Engineer: The target is a resolvase protein from Bacillota, possibly just one domain of it: MSSVKFGYMRVSTFDQNLDRQEQQLKEVGCEQIFYEKITGTKRDRPELNRMLEFLRPGDTVIVTDLTRLSCSTKDLLEITELIATKGAHLQSLKES

The starting binder is an antibody Fv: VH: QVQLVQSGAELKKPGSSVKVSCKASGYTFTSILLNWVKQAPGQGLEWIGRITPLFDSKHYNQDFKDKATLTVDKSTNTAYMELSSLRSEDTAVYYCAREKAGYFDDWGQGTLVTVSS VL: DIQMTQSPSTLSASVGDRVTITCKASENINSWLSWYQQKPGKAPKLLIYGASTLQTGVPSRFSGSGSGTDFTLTISSLQPDDFATYYCGQVYGLSATFGQGTKVEVK

The two are predicted to dock like this:
């Protein structure tokens, strides 16, 4: 079984170049992209949760930059730790 | 120090329910995966289900879908498993375990649930 | 679900013996297999993860090998502390599953 690349995009109430983000994720080989609408609470992340349900050891989560996961340092650390707990990798296109 | 501590043994009558607790200490509760495992007397290990505290999300073994209910209380770093409509075949030791990278690296001490007629 | 078939069910051995336990997965799980040791009245204890990596504190007489569907736990020279039941397990699929267990008992 080969590793899967999952893209994750987060949409705010302000429009932020969604077409460019999606194209970048497709260009790096994401097989499935999850689109999250921000509703103002940390608990309103059904698409991130769905992605984690599919995540297997060796898979990779790809975001265009880390702020797509969260703008909060604490929240980002929690999500990053959970991805690592699943045995998966996190890659940010901007920070890497 | 990571530690999982479970509630004490339970003696129950058929038809009742039981709620087993698993208190996690020494790590960030919202960034782990907690699993429950059944071991009937003299038997092997049988996975019940998983809960992801960050999202309060659950995945159940089909055989336990109508038997077990998994919950968490993030304010106390405690996971719970409730078993309903208890029968004699529910007599077992029940473990909670932390999942990491495709394995269970830390296990609670186990909770014996005895269902007697 | 991914089924794990473990053999033998029971193994009689003497101190100093080389012990081999096998585990077969019903589908490819790459190297995402773990081995657990359990003694009576105790919780299972992780011995090996990723098919071959020893958990901290596990004696070097334990080793694991295999990938894909076929996996082996080996105890190079059995010690008195090693009489126990051993389980393989996987969490590669959405559901976790375990082998039926192998009881290693004194001959």

Where do they meet?

Analyst: Every structure and binding effect we discuss is computed rather than measured. HC and LC mark the antibody's heavy and light chains, each numbered sequentially.

The heavy chain covers a helical patch. HC L33, T52, L54 and F55 gather around target L82. HC T30 hydrogen-bonds to target E78, HC S57 to target N49, and the HC A101 backbone to that of target T85. The light chain meets loops, with LC W32 and Y92 against target P57.

Engineer: What does HC S31->Y do in CDR-H1?

Analyst: Predicted affinity falls. The serine hydrogen-bonds to target E81 and, through its backbone, to target T85. The mutant has no reliable pose, so crowding by the ring is only an inference. The starting design remains the incumbent, our best so far.

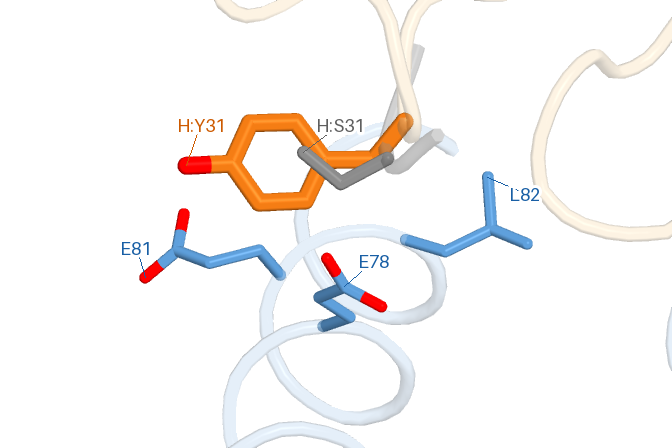
HC S31->Y is shown near target E78, E81 and L82, with the old side chain gray, the new one orange and target residues blue. In every panel, a dashed line is a polar contact in that particular model; the discussion ignores those that don't recur across predictions.

Engineer: And next door, HC I32->E?

Analyst: The calculation strongly disfavors it. Isoleucine only grazes target L82, yet with glutamate the complex cannot be placed with confidence. The hydrophobic side chain may support the loop in a way a charged one cannot.

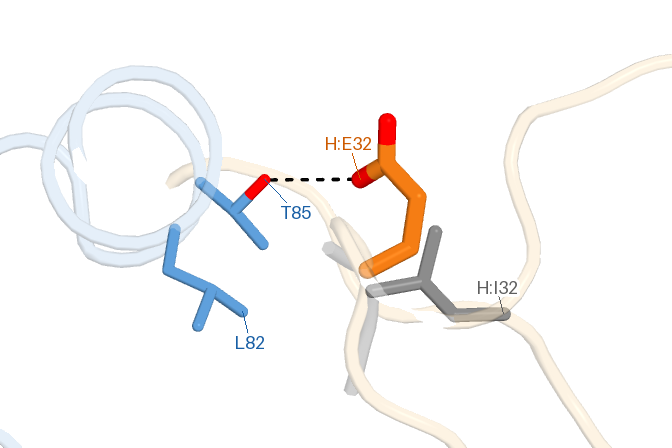
HC I32->E is shown with target L82 and T85.

Engineer: How does HC K100->Y fare in CDR-H3?

Analyst: Predicted affinity rises, and this mutant becomes the incumbent. Lysine hardly reaches target T85, whereas tyrosine rests against it, plausibly offering its methyl group a broader surface. Elsewhere, HC S31 trades its hydrogen bonds to target E81 and T85 for one to the target E78 backbone and gains contact with target L82. HC R50 also no longer sits close to the like-charged target K86, which may help.

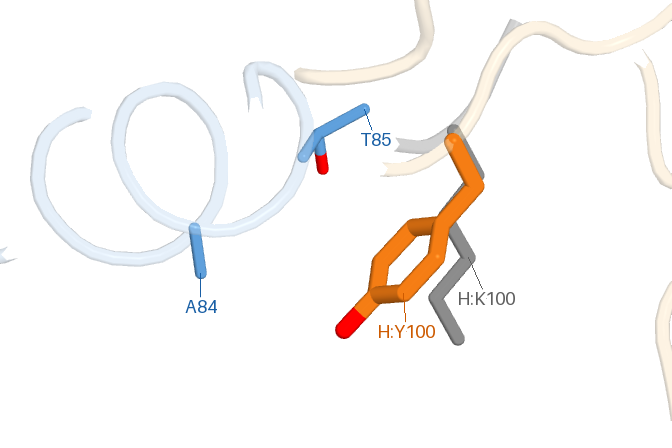
HC K100->Y appears beside target A84 and T85.

Engineer: What about HC S31->Q/F55->Y, spanning CDR-H1 and CDR-H2?

Analyst: The predicted effect is strongly negative. In the incumbent, the serine fits against target E81 and L82, and the phenylalanine against target L48, N49, L52 and L82. No dependable pose emerges for the mutant. Glutamine may be too long, or the tyrosine hydroxyl may suit the leucines poorly, but the effects cannot be separated.

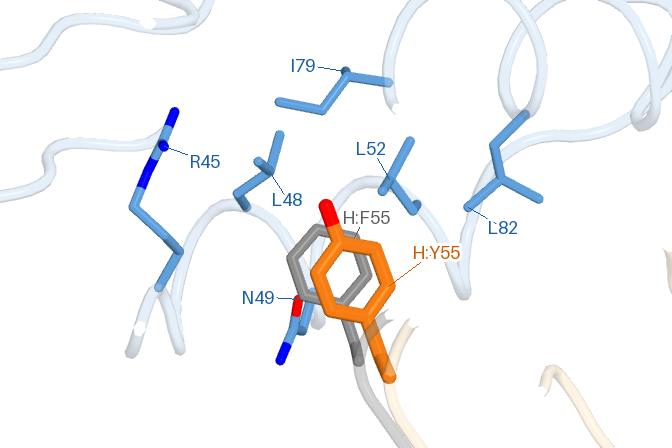
HC F55->Y is drawn among target L48, N49, L52, I79 and L82.

Engineer: And HC S31->K alone?

Analyst: Predicted affinity falls sharply. Lysine might seem a match for the acidic target E78 and E81, but the binding geometry becomes uncertain. Serine's close approach to the target backbone may leave little room for a long side chain.

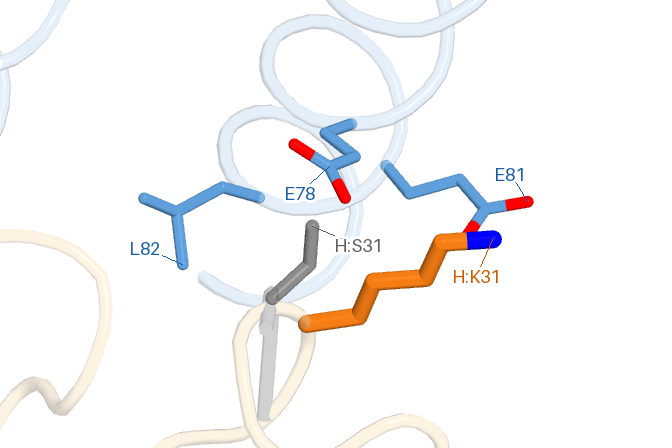
HC S31->K is shown with target E78, E81 and L82.

Engineer: What about LC S31->K, in CDR-L1?

Analyst: It is favored by the calculation and joins the incumbent. Neither residue keeps a steady contact with the target, so the contacts do not explain the gain.

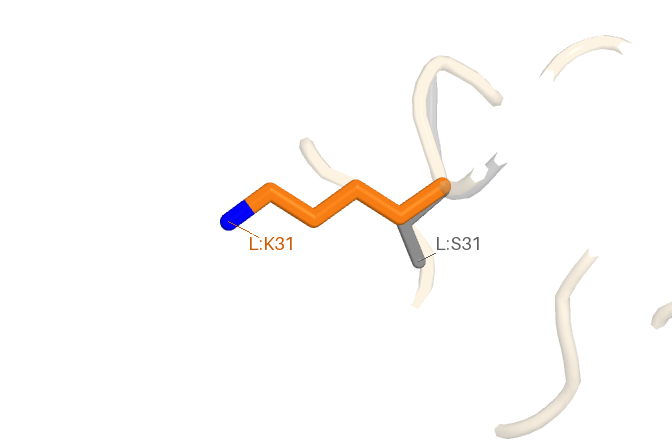
LC S31->K is shown with no target residue near enough to draw.

Engineer: What happens with HC G102->L in CDR-H3?

Analyst: Predicted affinity is essentially unchanged, so glycine stays. It only brushes target P57, whereas leucine lies against that proline, and HC A101 gains contact there too. The added packing may be offset by the loss of glycine's backbone freedom.

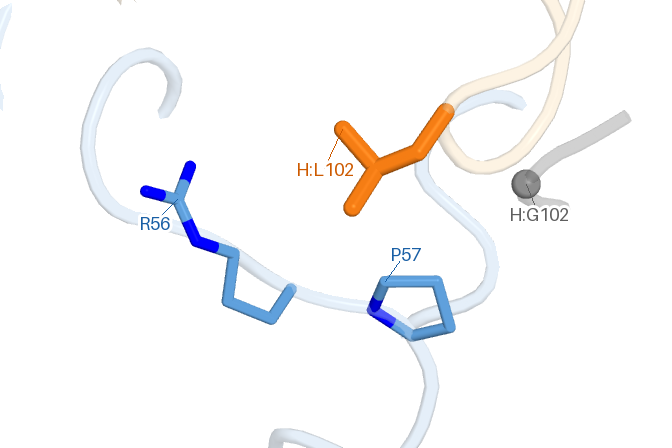
HC G102->L appears near target R56 and P57.

Engineer: And HC L33->M in CDR-H1?

Analyst: It has a large negative predicted effect. Both side chains touch target L82, T85 and K86, so the contacts give no reason. Perhaps branched leucine fits the space better than the longer, more flexible methionine.

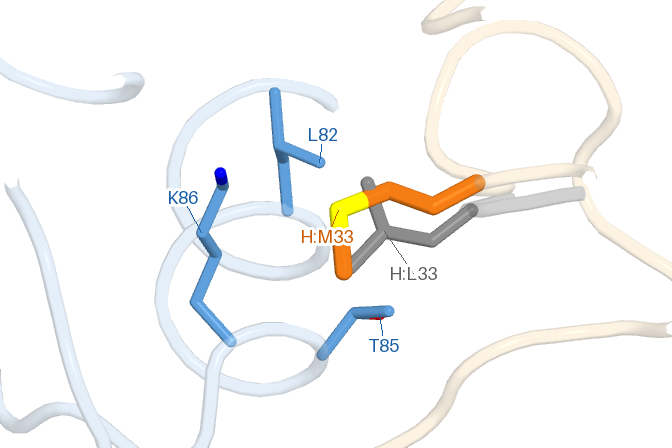
HC L33->M is drawn with target L82, T85 and K86.

Engineer: How does HC S31->R compare with the incumbent?

Analyst: It is heavily disfavored by the calculation. Arginine touches target L77, E78 and E81, forms a salt bridge with that E81, and makes a backbone hydrogen bond to target T85. However, it gives up serine's bond to the target E78 backbone and its contact with target L82. Alongside tyrosine and lysine, this suggests that small size matters more here than complementary charge.

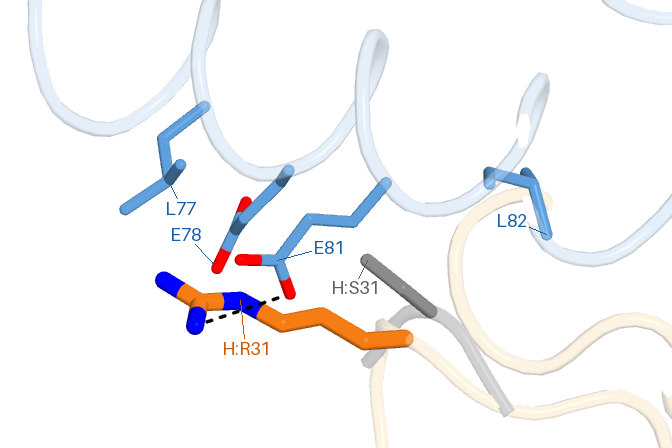
HC S31->R is shown among target L77, E78, E81 and L82.

Engineer: What does HC S57->Y do in CDR-H2?

Analyst: Predicted affinity falls. The incumbent's serine only skims target N49 and E53. Tyrosine settles against target N49, while LC L94 gains contact with target E53 and HC S31 regains its backbone bond to target T85. But HC S31 loses target L82, and HC R50 again approaches target K86. Those shifts may outweigh the new contacts.

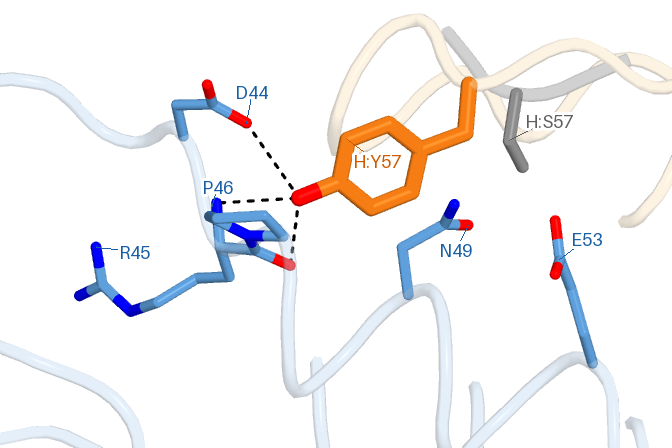
HC S57->Y appears with target D44, R45, P46, N49 and E53.

Engineer: And HC F55->I/LC V91->A, in CDR-H2 and CDR-L3?

Analyst: The predicted effect is positive, and both are carried forward. Isoleucine keeps phenylalanine's contacts with target N49, L52 and L82, exchanging target L48 for E53. LC position 91 has no stable target contact before or after. Hydrogen bonds appear from HC S57 to target E53 and from LC N30 to the target M1 backbone, and LC Y92 gains packing against target P57. The smaller side chains may let the loops settle better, but neither substitution can take the credit alone.

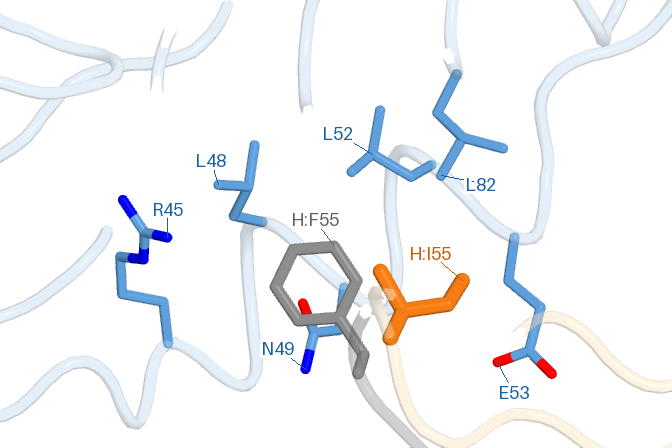
HC F55->I is drawn among target L48, N49, L52, E53 and L82.

Engineer: What follows from HC I55->S?

Analyst: Predicted affinity falls steeply, and no trustworthy pose remains. Isoleucine covers target L52 and L82, and a small polar serine probably cannot replace that hydrophobic surface.

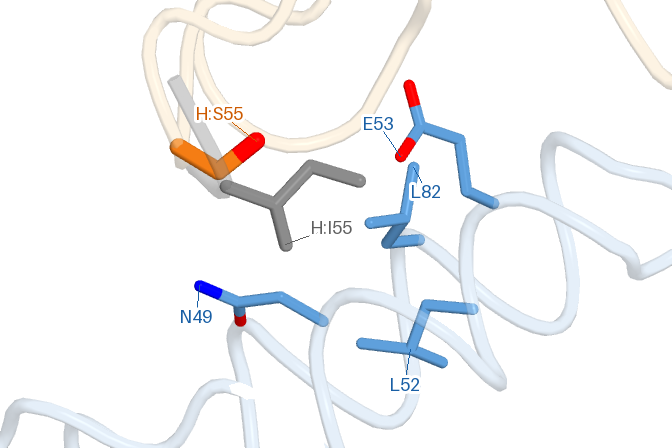
HC I55->S is overlaid on the earlier design's pose, with target N49, L52, E53 and L82.

Engineer: How about HC S57->G/A101->L, in CDR-H2 and CDR-H3?

Analyst: The calculation disfavors the pair. Glycine loses serine's hydrogen bond to target E53, while leucine simply keeps alanine's backbone bond to target T85. HC I55 also loses target L82, and LC N30 its bond to target M1. The missing hydroxyl is a plausible cause, though the leucine could contribute.

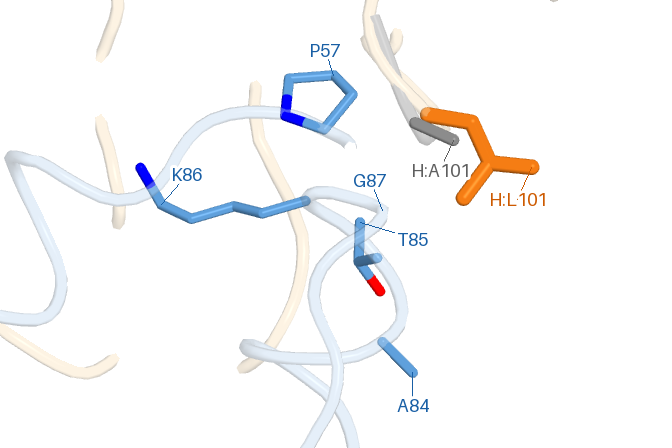
HC A101->L is shown near target P57, A84, T85, K86 and G87.

Engineer: And HC L33->W?

Analyst: The predicted effect is very negative. Leucine nestles against target L82, T85 and K86, while the tryptophan mutant cannot be placed reliably. Taken with methionine, this suggests a space that is selective for shape as well as hydrophobicity.

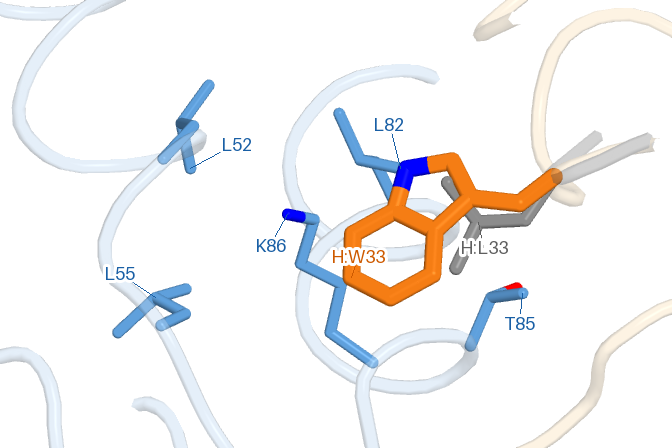
HC L33->W is laid onto the earlier design's pose beside target L52, L55, L82, T85 and K86.

Engineer: What does HC S57->P give?

Analyst: A large fall in predicted affinity, with an uncertain pose. Proline has no hydroxyl to offer target E53, and its ring restricts the backbone, which may distort CDR-H2.

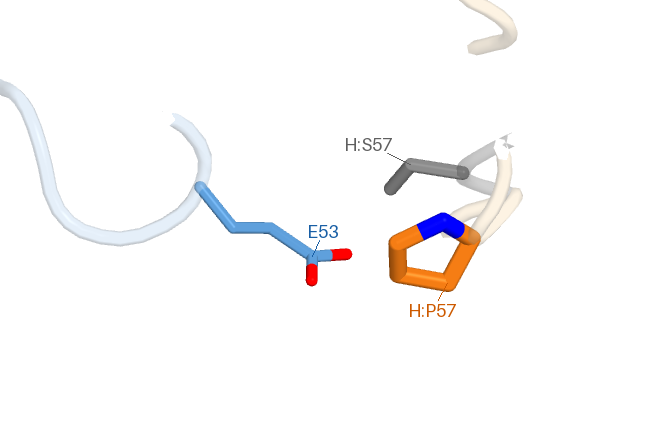
HC S57->P is superimposed on the earlier design's pose near target E53.

Engineer: And HC T52->I, in the same loop?

Analyst: Predicted affinity rises, making this the incumbent. Both residues contact target L82, but isoleucine replaces a hydroxyl with hydrocarbon, which probably suits the leucine better. The gain comes even though HC L33 loses its own contact with target L82.

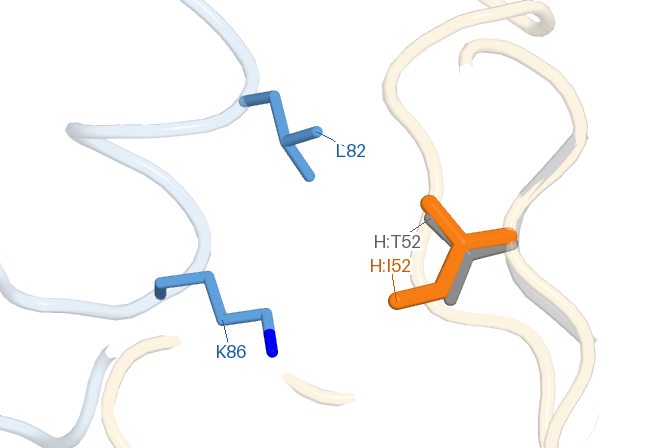
HC T52->I appears with target L82 and K86.

Engineer: What about HC Y100->L/LC Y92->F, in CDR-H3 and CDR-L3?

Analyst: This mutant is disfavored by the calculation, so both tyrosines stay. HC L100 still touches target T85. LC F92 keeps target R56 and P57 but loses the contact with target M1 and the backbone hydrogen bond to target R56. The visible losses are on the light chain, although either substitution could be responsible.

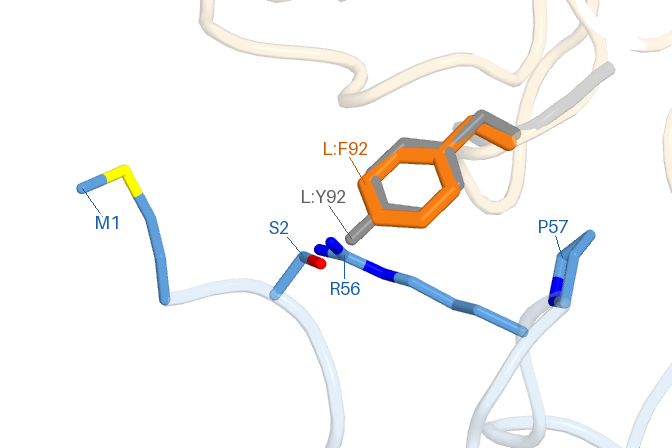
LC Y92->F is drawn with target M1, S2, R56 and P57.

Engineer: Which design is best overall?

Analyst: The one carrying HC T52->I/F55->I/K100->Y and LC S31->K/V91->A. Its predicted affinity is far above the starting design's, and its interface is modelled with confidence. Its sequence is: VH: QVQLVQSGAELKKPGSSVKVSCKASGYTFTSILLNWVKQAPGQGLEWIGRIIPLIDSKHYNQDFKDKATLTVDKSTNTAYMELSSLRSEDTAVYYCAREYAGYFDDWGQGTLVTVSS VL: DIQMTQSPSTLSASVGDRVTITCKASENINKWLSWYQQKPGKAPKLLIYGASTLQTGVPSRFSGSGSGTDFTLTISSLQPDDFATYYCGQAYGLSATFGQGTKVEVK

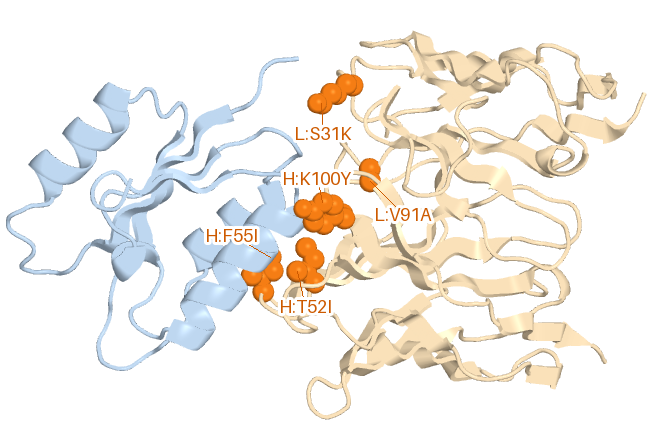
The whole final complex is shown with the target pale blue, the binder pale orange and the side chains that differ from the start as orange spheres.

Engineer: So what does this target want from a binder?

Analyst: The predictions favor branched hydrophobic side chains over target L52, I79 and L82, supplied by HC I52, L54 and I55. Small hydroxyl-bearing residues border that patch: HC T30 and S31 hydrogen-bond to target E78, and HC S57 to target E53. Around target T85, the favored arrangement is leucine at HC 33, tyrosine at HC 100 and a backbone bond from HC A101. The aromatic LC W32 and Y92 cover target P57, and lysine is preferred at LC 31 without any steady contact.

The predictions argue against large residues at HC 31, even those offering a salt bridge, as well as glutamate at HC 32, methionine or tryptophan at HC 33, serine at HC 55, and tyrosine or proline at HC 57. Overall, they appear to favor a close fit over simply adding contacts.